# Side-chain swaps in a nanobody against a Comamonas DUF4224 protein

The surface covered by the nanobody was a mostly helical face of its target, a DUF4224 domain-containing protein from Comamonas, with nonpolar and charged side chains lying side by side. Every structure and binding outcome described here was predicted by computation, and none was measured.

Target sequence: MEVAMDQTGEFLLPQEIKRMASAGKLDQQEAFLKKEGIPHKRLGRRILVSRAHARAWLTGVVFTPSRGINLGAVR

Starting nanobody: QVQLVETGGGLVQAGGSLRLSCVASGGTSRIQAIGWFRQAPGKERDFVAGILIVINDIYYQDSVKGRFTISRDNAKNTVYLQMNSLKPEDTAVYYCKAKSRIISDFLGVEDVWGRGTLVTVSS

Folding the sequences together gives this model.
Amino acid sequence: MEVAMDQTGEFLLPQEIKRMASAGKLDQQEAFLKKEGIPHKRLGRRILVSRAHARAWLTGVVFTPSRGINLGAVR
Amino acid sequence: QVQLVETGGGLVQAGGSLRLSCVASGGTSRIQAIGWFRQAPGKERDFVAGILIVINDIYYQDSVKGRFTISRDNAKNTVYLQMNSLKPEDTAVYYCKAKSRIISDFLGVEDVWGRGTLVTVSS
Repeated sequence: MEVAMDQTGEFLLPQEIKRMASAGKLDQQEAFLKKEGIPHKRLGRRILVSRAHARAWLTGVVFTPSRGINLGAVR
Repeated sequence: QVQLVETGGGLVQAGGSLRLSCVASGGTSRIQAIGWFRQAPGKERDFVAGILIVINDIYYQDSVKGRFTISRDNAKNTVYLQMNSLKPEDTAVYYCKAKSRIISDFLGVEDVWGRGTLVTVSS
């Protein structure tokens, strides 16, 4: 069953990525995404971030787990 | 620094409604995202609904879609969760969480949790 994420585009707009990272330069945007564990792909002058992965950042799902602890899990 | 306080929990009959409030203070301009989570006895804390504030994107867990509505009042630094058609399965402690920028860290974001408010739905 699809989630209600279809209200907006499947990928974040470039301006949305800038706002999330509070950074205008692609290298800084990529550094933010990497530090926060948000899946992304750099394609030349574009960075692709799915809206589903941006939402997962809020929900606490971790796509790069550390030592068996998931930040989305209650301790 | 950023602090969150949940209110509005209580005891309600199945089919009833409650509105939860999450009041933010202490540098609220740094909040990038805010959401509601819940934890039932013996279960993990699960996502319910949230707002990616900086991109104005709202998202709901499938089990509450159509019954719960998240909204915000920027002037009051408050996010609401309107819970309608409540079921016993919605019984949990409800927590507010924010993703907040860290002043001393250029790229840093921290998770800030409220203390929670208990919602009990009786049959």

Residues were numbered sequentially along each chain, not by an antibody scheme. At the start, CDR2 lay against target Glu16, Arg19, Met20 and the helix from Arg51 to Thr59. CDR1 and the framework met target Met20 and Trp57 to Thr59, while CDR3 reached Ser22, Gln28 to Glu36, Trp57 and Leu58. Each round was compared with the parent sequence, the best design up to that point.

## Round 1: L52E + D57N

L52E + D57N heavily underperformed the starting sequence in silico, and the variant could not be placed reliably on the target. Binder Leu52 had nestled against target Ala54, Arg55, Trp57 and Leu58, while Asp57 had formed salt bridges with target Arg51 and Arg55. Burying a charge at 52 and removing one at 57 were both plausible causes.

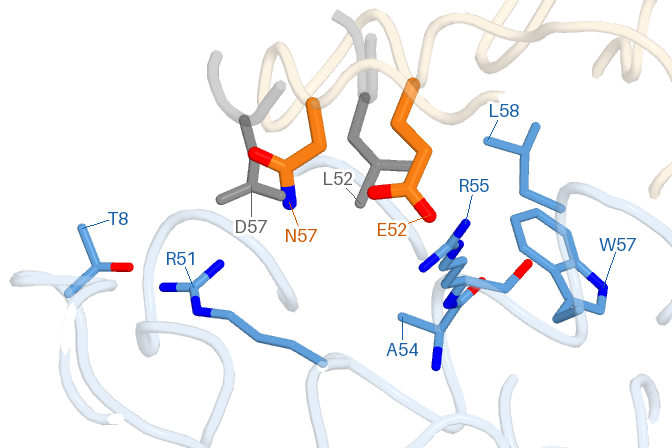
L52E + D57N near target Arg51, Ala54, Arg55, Trp57 and Leu58, with old side chains gray, new ones orange and target residues blue. The close-ups each come from a single predicted structure, whose polar contacts are dashed; the text counts only contacts that most of the models share.

## Round 2: I58M

I58M was superior by the score and entered the parent sequence. In CDR2, Ile58 had only grazed target Gln7 and Arg55, and methionine merely brushed Arg55. These marginal contacts did not explain the gain.

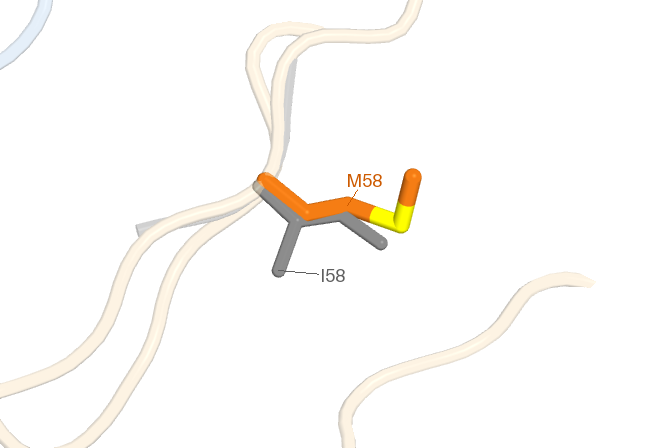
I58M, with no target residue close enough to be drawn.

## Round 3: I55F

The swap I55F proved far inferior by the score. Ile55 in CDR2 had rested on target Glu16 and Met20, and phenylalanine retained these while reaching Leu12. Elsewhere, binder Tyr59 lost its hydrogen bond to the target Arg55 backbone, and both Tyr59 and Lys97 stopped packing against target Leu58. The larger ring may have disturbed the seating of the binder.

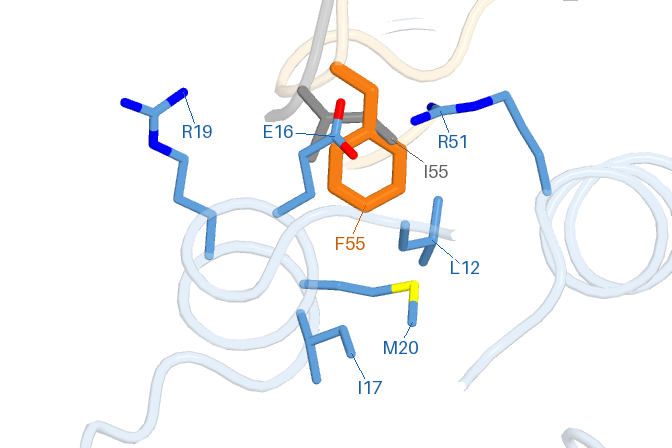
I55F beside target Leu12, Glu16, Arg19 and Met20.

## Round 4: G50P + Y59R

Together, G50P + Y59R underperformed by a wide margin in silico. In CDR2, Gly50 had skimmed target Leu58, and proline skimmed Thr59 instead. Binder Tyr59 had lain against target Arg55 and Leu58 and hydrogen-bonded to the Arg55 backbone, whereas arginine set a positive charge beside Arg55. The binder shifted, perhaps through charge repulsion, the rigidity of proline, or both.

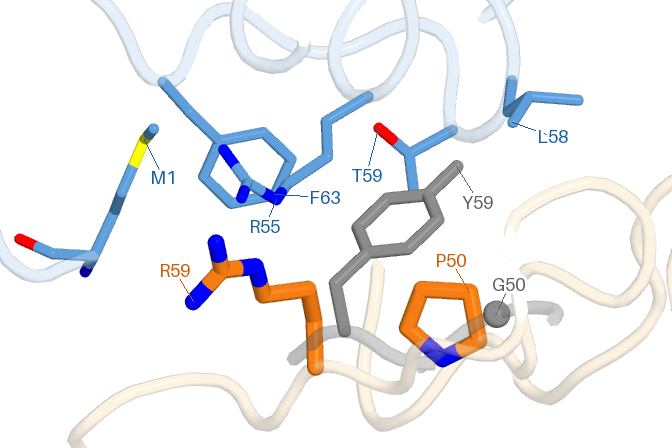
G50P + Y59R with target Arg55, Leu58 and Thr59.

## Round 5: R101L

R101L was inferior to the parent sequence by the score. Arg101 in CDR3 had hydrogen-bonded to target Ser22, which leucine could only lean against. Binder Ala33 and Tyr59 also lost their packing against target Leu58. A polar side chain probably suited this target loop better.

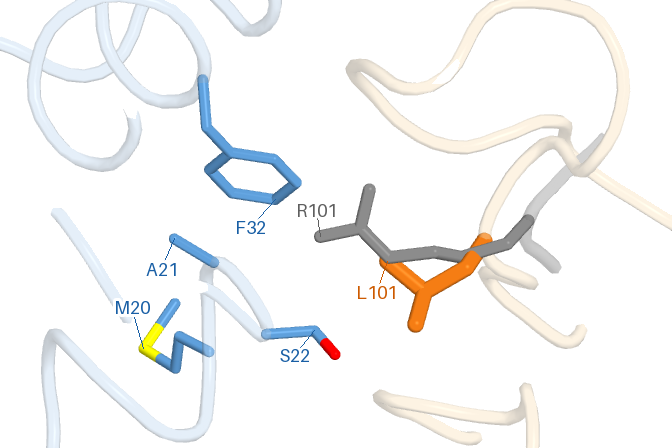
R101L near target Met20, Ala21, Ser22 and Phe32.

## Round 6: L52I

L52I outperformed the parent sequence in silico and was carried forward with I58M. Leucine at this CDR2 position had contacted target Ala54, Arg55, Trp57 and Leu58, while isoleucine kept only Ala54 and Arg55. The reduced contact offered no direct explanation, although branching nearer the backbone may have steadied the loop while keeping the site nonpolar.

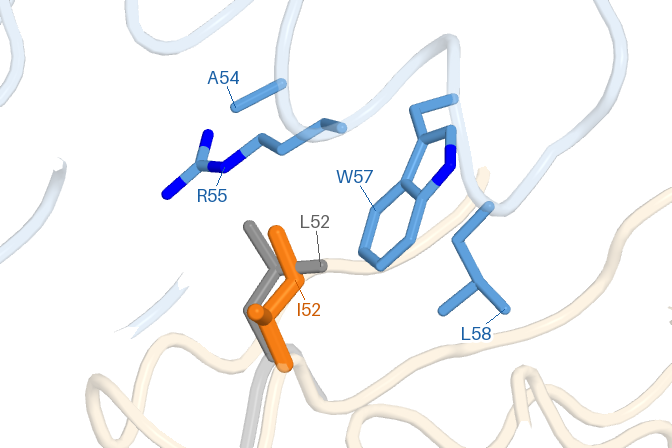
L52I with target Ala54, Arg55, Trp57 and Leu58.

## Round 7: D57N

On its own, D57N was greatly inferior by the score. The salt bridges from binder Asp57 to target Arg51 and Arg55 disappeared, leaving asparagine in faint contact with Gln7, Leu12, Glu16 and Arg51. Binder Lys97 also lost its hydrogen bond to the target Leu58 backbone. Because asparagine is about the size of aspartate, the missing charge was the likely cause.

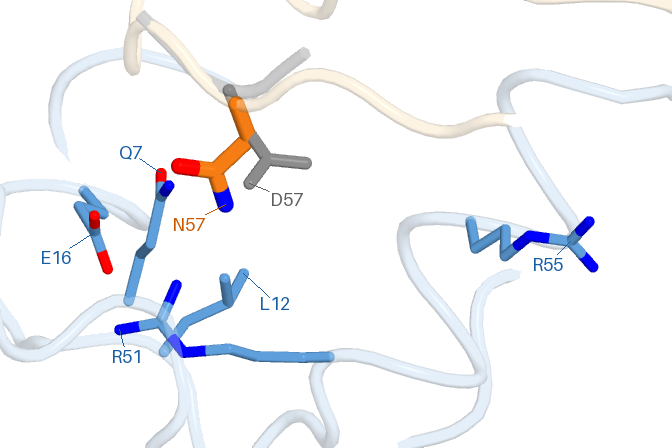
D57N among target Gln7, Leu12, Glu16, Arg51 and Arg55.

## Round 8: D57E + I103A

With D57E + I103A, the nanobody underperformed severely in silico. Glutamate kept the salt bridge to target Arg51, lost that to Arg55 and approached the like charge of target Glu16. CDR3 position 103 had no persistent target contact before or after. The longer acid probably fitted poorly, though an effect of I103A on loop shape could not be excluded.

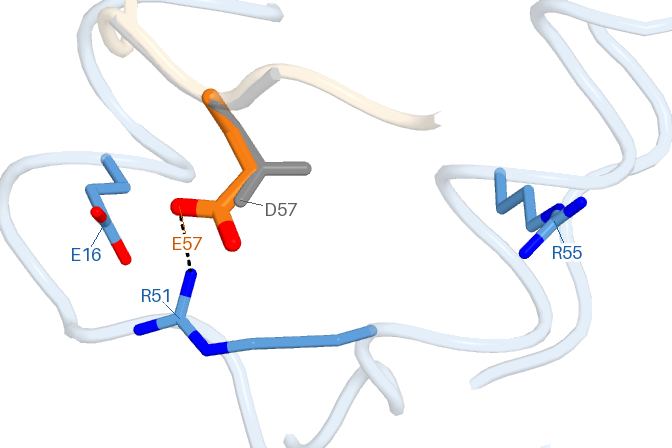
D57E with target Glu16, Arg51 and Arg55.

## Round 9: G50F

By the score, G50F was far inferior to the parent sequence. Where binder Gly50 had scarcely reached target Leu58, phenylalanine pressed against Thr59. The binder moved, and its framework residues Phe37 and Phe47 lost their hold on that threonine. The ring apparently claimed space needed for a close approach.

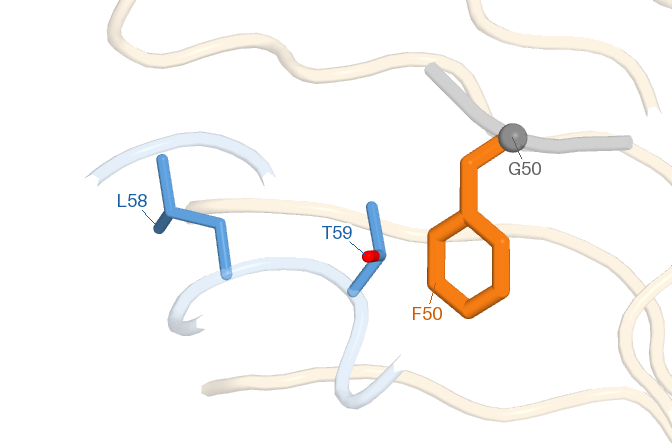
G50F near target Leu58 and Thr59, with the old binder laid onto the new pose.

## Round 10: L107G

L107G was roughly level with the parent sequence by the score and was not retained. Leu107 in CDR3 had covered target Ala31 and Phe32, whereas glycine only grazed Lys35. That packing seemed dispensable, a reminder that a visible contact need not contribute much.

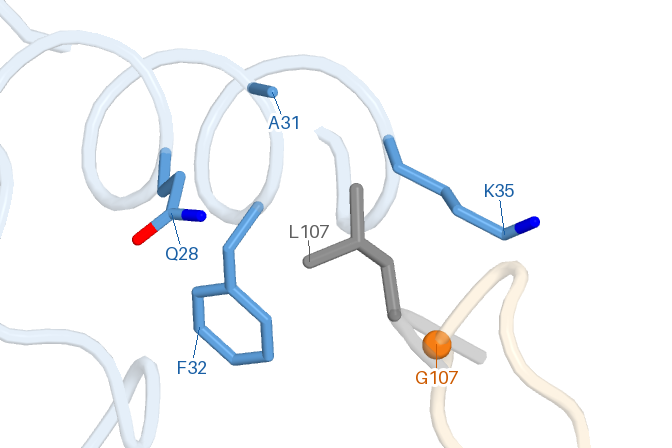
L107G beside target Gln28, Ala31, Phe32 and Lys35.

## Round 11: I55D + D105E

The pair I55D + D105E greatly underperformed in silico, yielding no dependable model of the complex. Binder Ile55 had sat against target Glu16 and Met20, and Asp105 in CDR3 had formed a salt bridge with target Lys35. An acid beside Glu16 was the more suspect change, since D105E preserved charge, but the swaps were not tested separately.

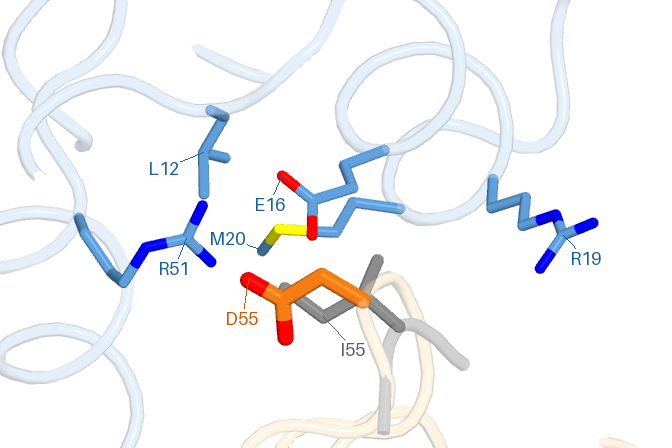
I55D near target Glu16, Arg19 and Met20, with the variant laid onto the earlier design's pose.

## Round 12: A33S + R101I

A33S + R101I was much inferior by the score, and its position on the target was uncertain. Ala33 in CDR1 had been tucked against target Trp57 and Leu58, and binder Arg101 had hydrogen-bonded to target Ser22. A hydroxyl in nonpolar surroundings, the loss of the polar arginine, or both could have been responsible.

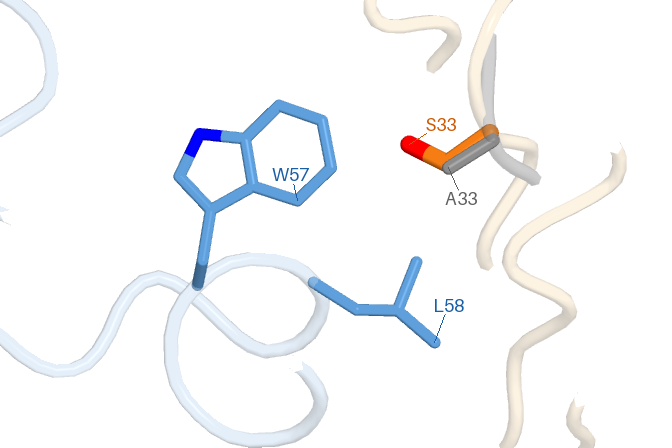
A33S beside target Trp57 and Leu58.

## Round 13: G35W

In silico, G35W underperformed by a large margin. Gly35 in CDR1 had lain just within reach of target Leu58, and with tryptophan no credible binding arrangement emerged. There was probably no room for so large a side chain.

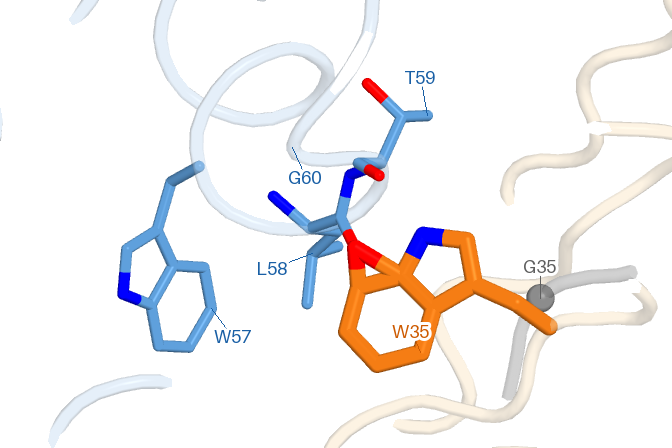
G35W near target Trp57, Leu58, Thr59 and Gly60.

## Round 14: R101E + L107F

Combining R101E + L107F gave a design far inferior by the score. Glutamate still hydrogen-bonded to target Ser22, and phenylalanine kept target Phe32 while exchanging Ala31 for Gln28. Farther away, target Leu58 lost its packing with binder Ala33 and its backbone hydrogen bond with binder Lys97. Either the reversed charge or the added bulk may have unsettled CDR3.

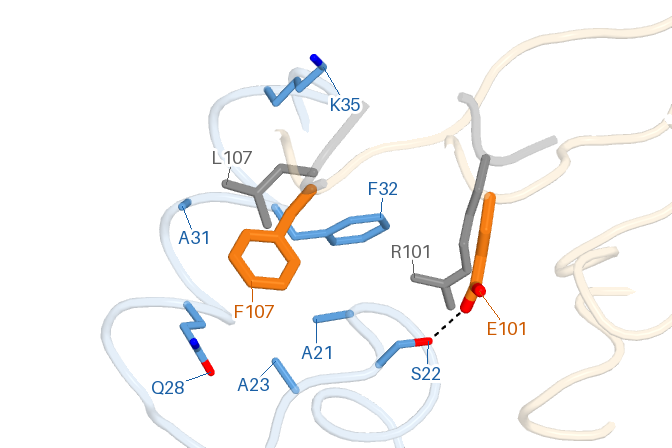
R101E + L107F with target Ser22, Gln28, Ala31 and Phe32.

## Round 15: G50Y

G50Y strongly underperformed the parent sequence in silico. Tyrosine replaced the light contact of binder Gly50 with target Leu58 by settling on Thr59. As with phenylalanine, the binder shifted and its Phe37 and Phe47 left that threonine, reinforcing the inference that position 50 had to stay small.

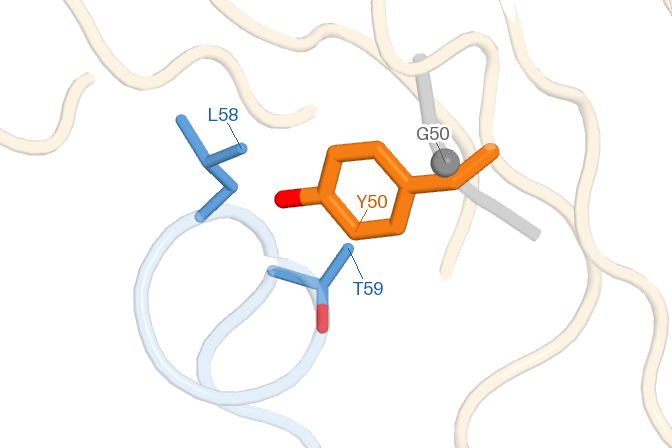
G50Y beside target Leu58 and Thr59.

## Round 16: V54D

V54D left the design greatly inferior by the score. Like valine, aspartate at this CDR2 position lay against target Arg19 and Met20, and its backbone added a hydrogen bond to Arg19. The contacts did not account for the drop, though stripping water from a carboxylate beside Met20 may have been costly.

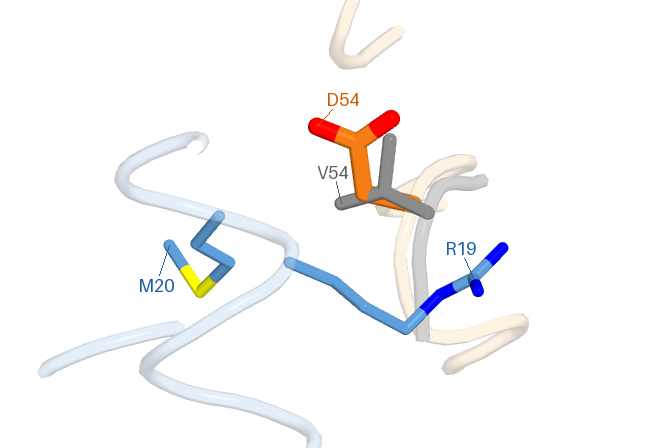
V54D with target Arg19 and Met20.

## Round 17: Q32I + Y59F

Q32I + Y59F outperformed the parent sequence in silico, and both swaps were kept. In CDR1, the hydrogen bond from Gln32 to the target Met20 backbone gave way to isoleucine packing against target Phe32 and Trp57. Binder Phe59 lost the tyrosine's hydrogen bond to the target Arg55 backbone but still covered Arg55, Leu58 and Thr59. Binder Ile55 gained contact with target Arg19, and Arg101 hydrogen-bonded to the target backbone at Arg19 and Met20. Better nonpolar packing may have outweighed the lost bonds, but neither swap could be credited alone.

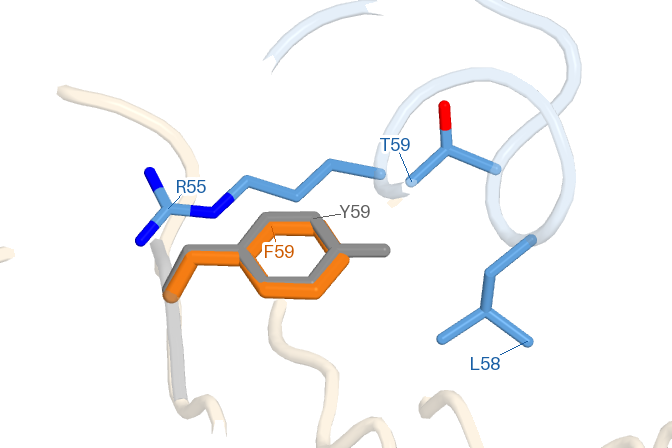
Y59F against target Arg55, Leu58 and Thr59.

## The final design: Q32I + L52I + I58M + Y59F

The best design overall was far superior to the starting nanobody by the score, and its interface was predicted with confidence.

Final sequence: QVQLVETGGGLVQAGGSLRLSCVASGGTSRIIAIGWFRQAPGKERDFVAGIIIVINDMFYQDSVKGRFTISRDNAKNTVYLQMNSLKPEDTAVYYCKAKSRIISDFLGVEDVWGRGTLVTVSS

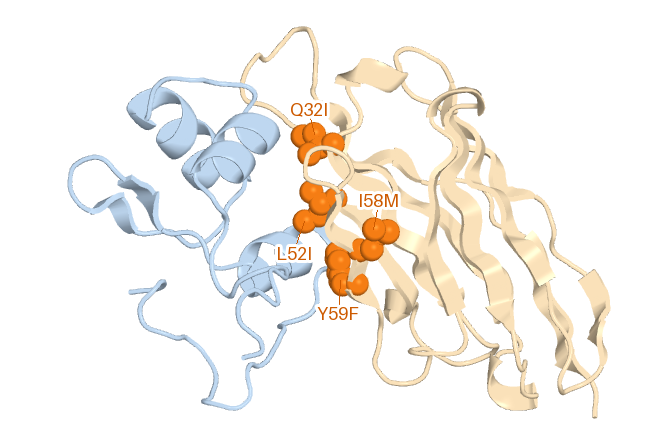
The whole final complex, with the target pale blue, the binder pale orange and the Q32I, L52I, I58M and Y59F side chains as orange spheres.

## What the predictions favored

The predictions favored a nonpolar core. Binder Ile32 and Val109 covered target Phe32 and Trp57, while binder Ala33, Phe37, Phe47 and Phe59 gathered around target Leu58 and Thr59. In CDR2, the aliphatic Ile52, Val54 and Ile55 met target Met20. Methionine was preferred at binder position 58 for no evident reason, and the Leu107 side chain appeared optional.

Around this core, the models favored aspartate at binder position 57, paired with target Arg51 and Arg55, and arginine at 101. Binder Lys97 and Lys99 hydrogen-bonded to the target backbone at Leu58 and Trp57, and binder Asp105 paired with target Lys35, although none of these was varied alone.

The predictions argued against bulk at binder Gly35 or Gly50, an aromatic ring at 55, an acid at 54 and loss of the charge at 57. Acids at 52 or 55, glutamate at 57 and arginine at 59 also looked best avoided, on the weaker evidence of paired swaps.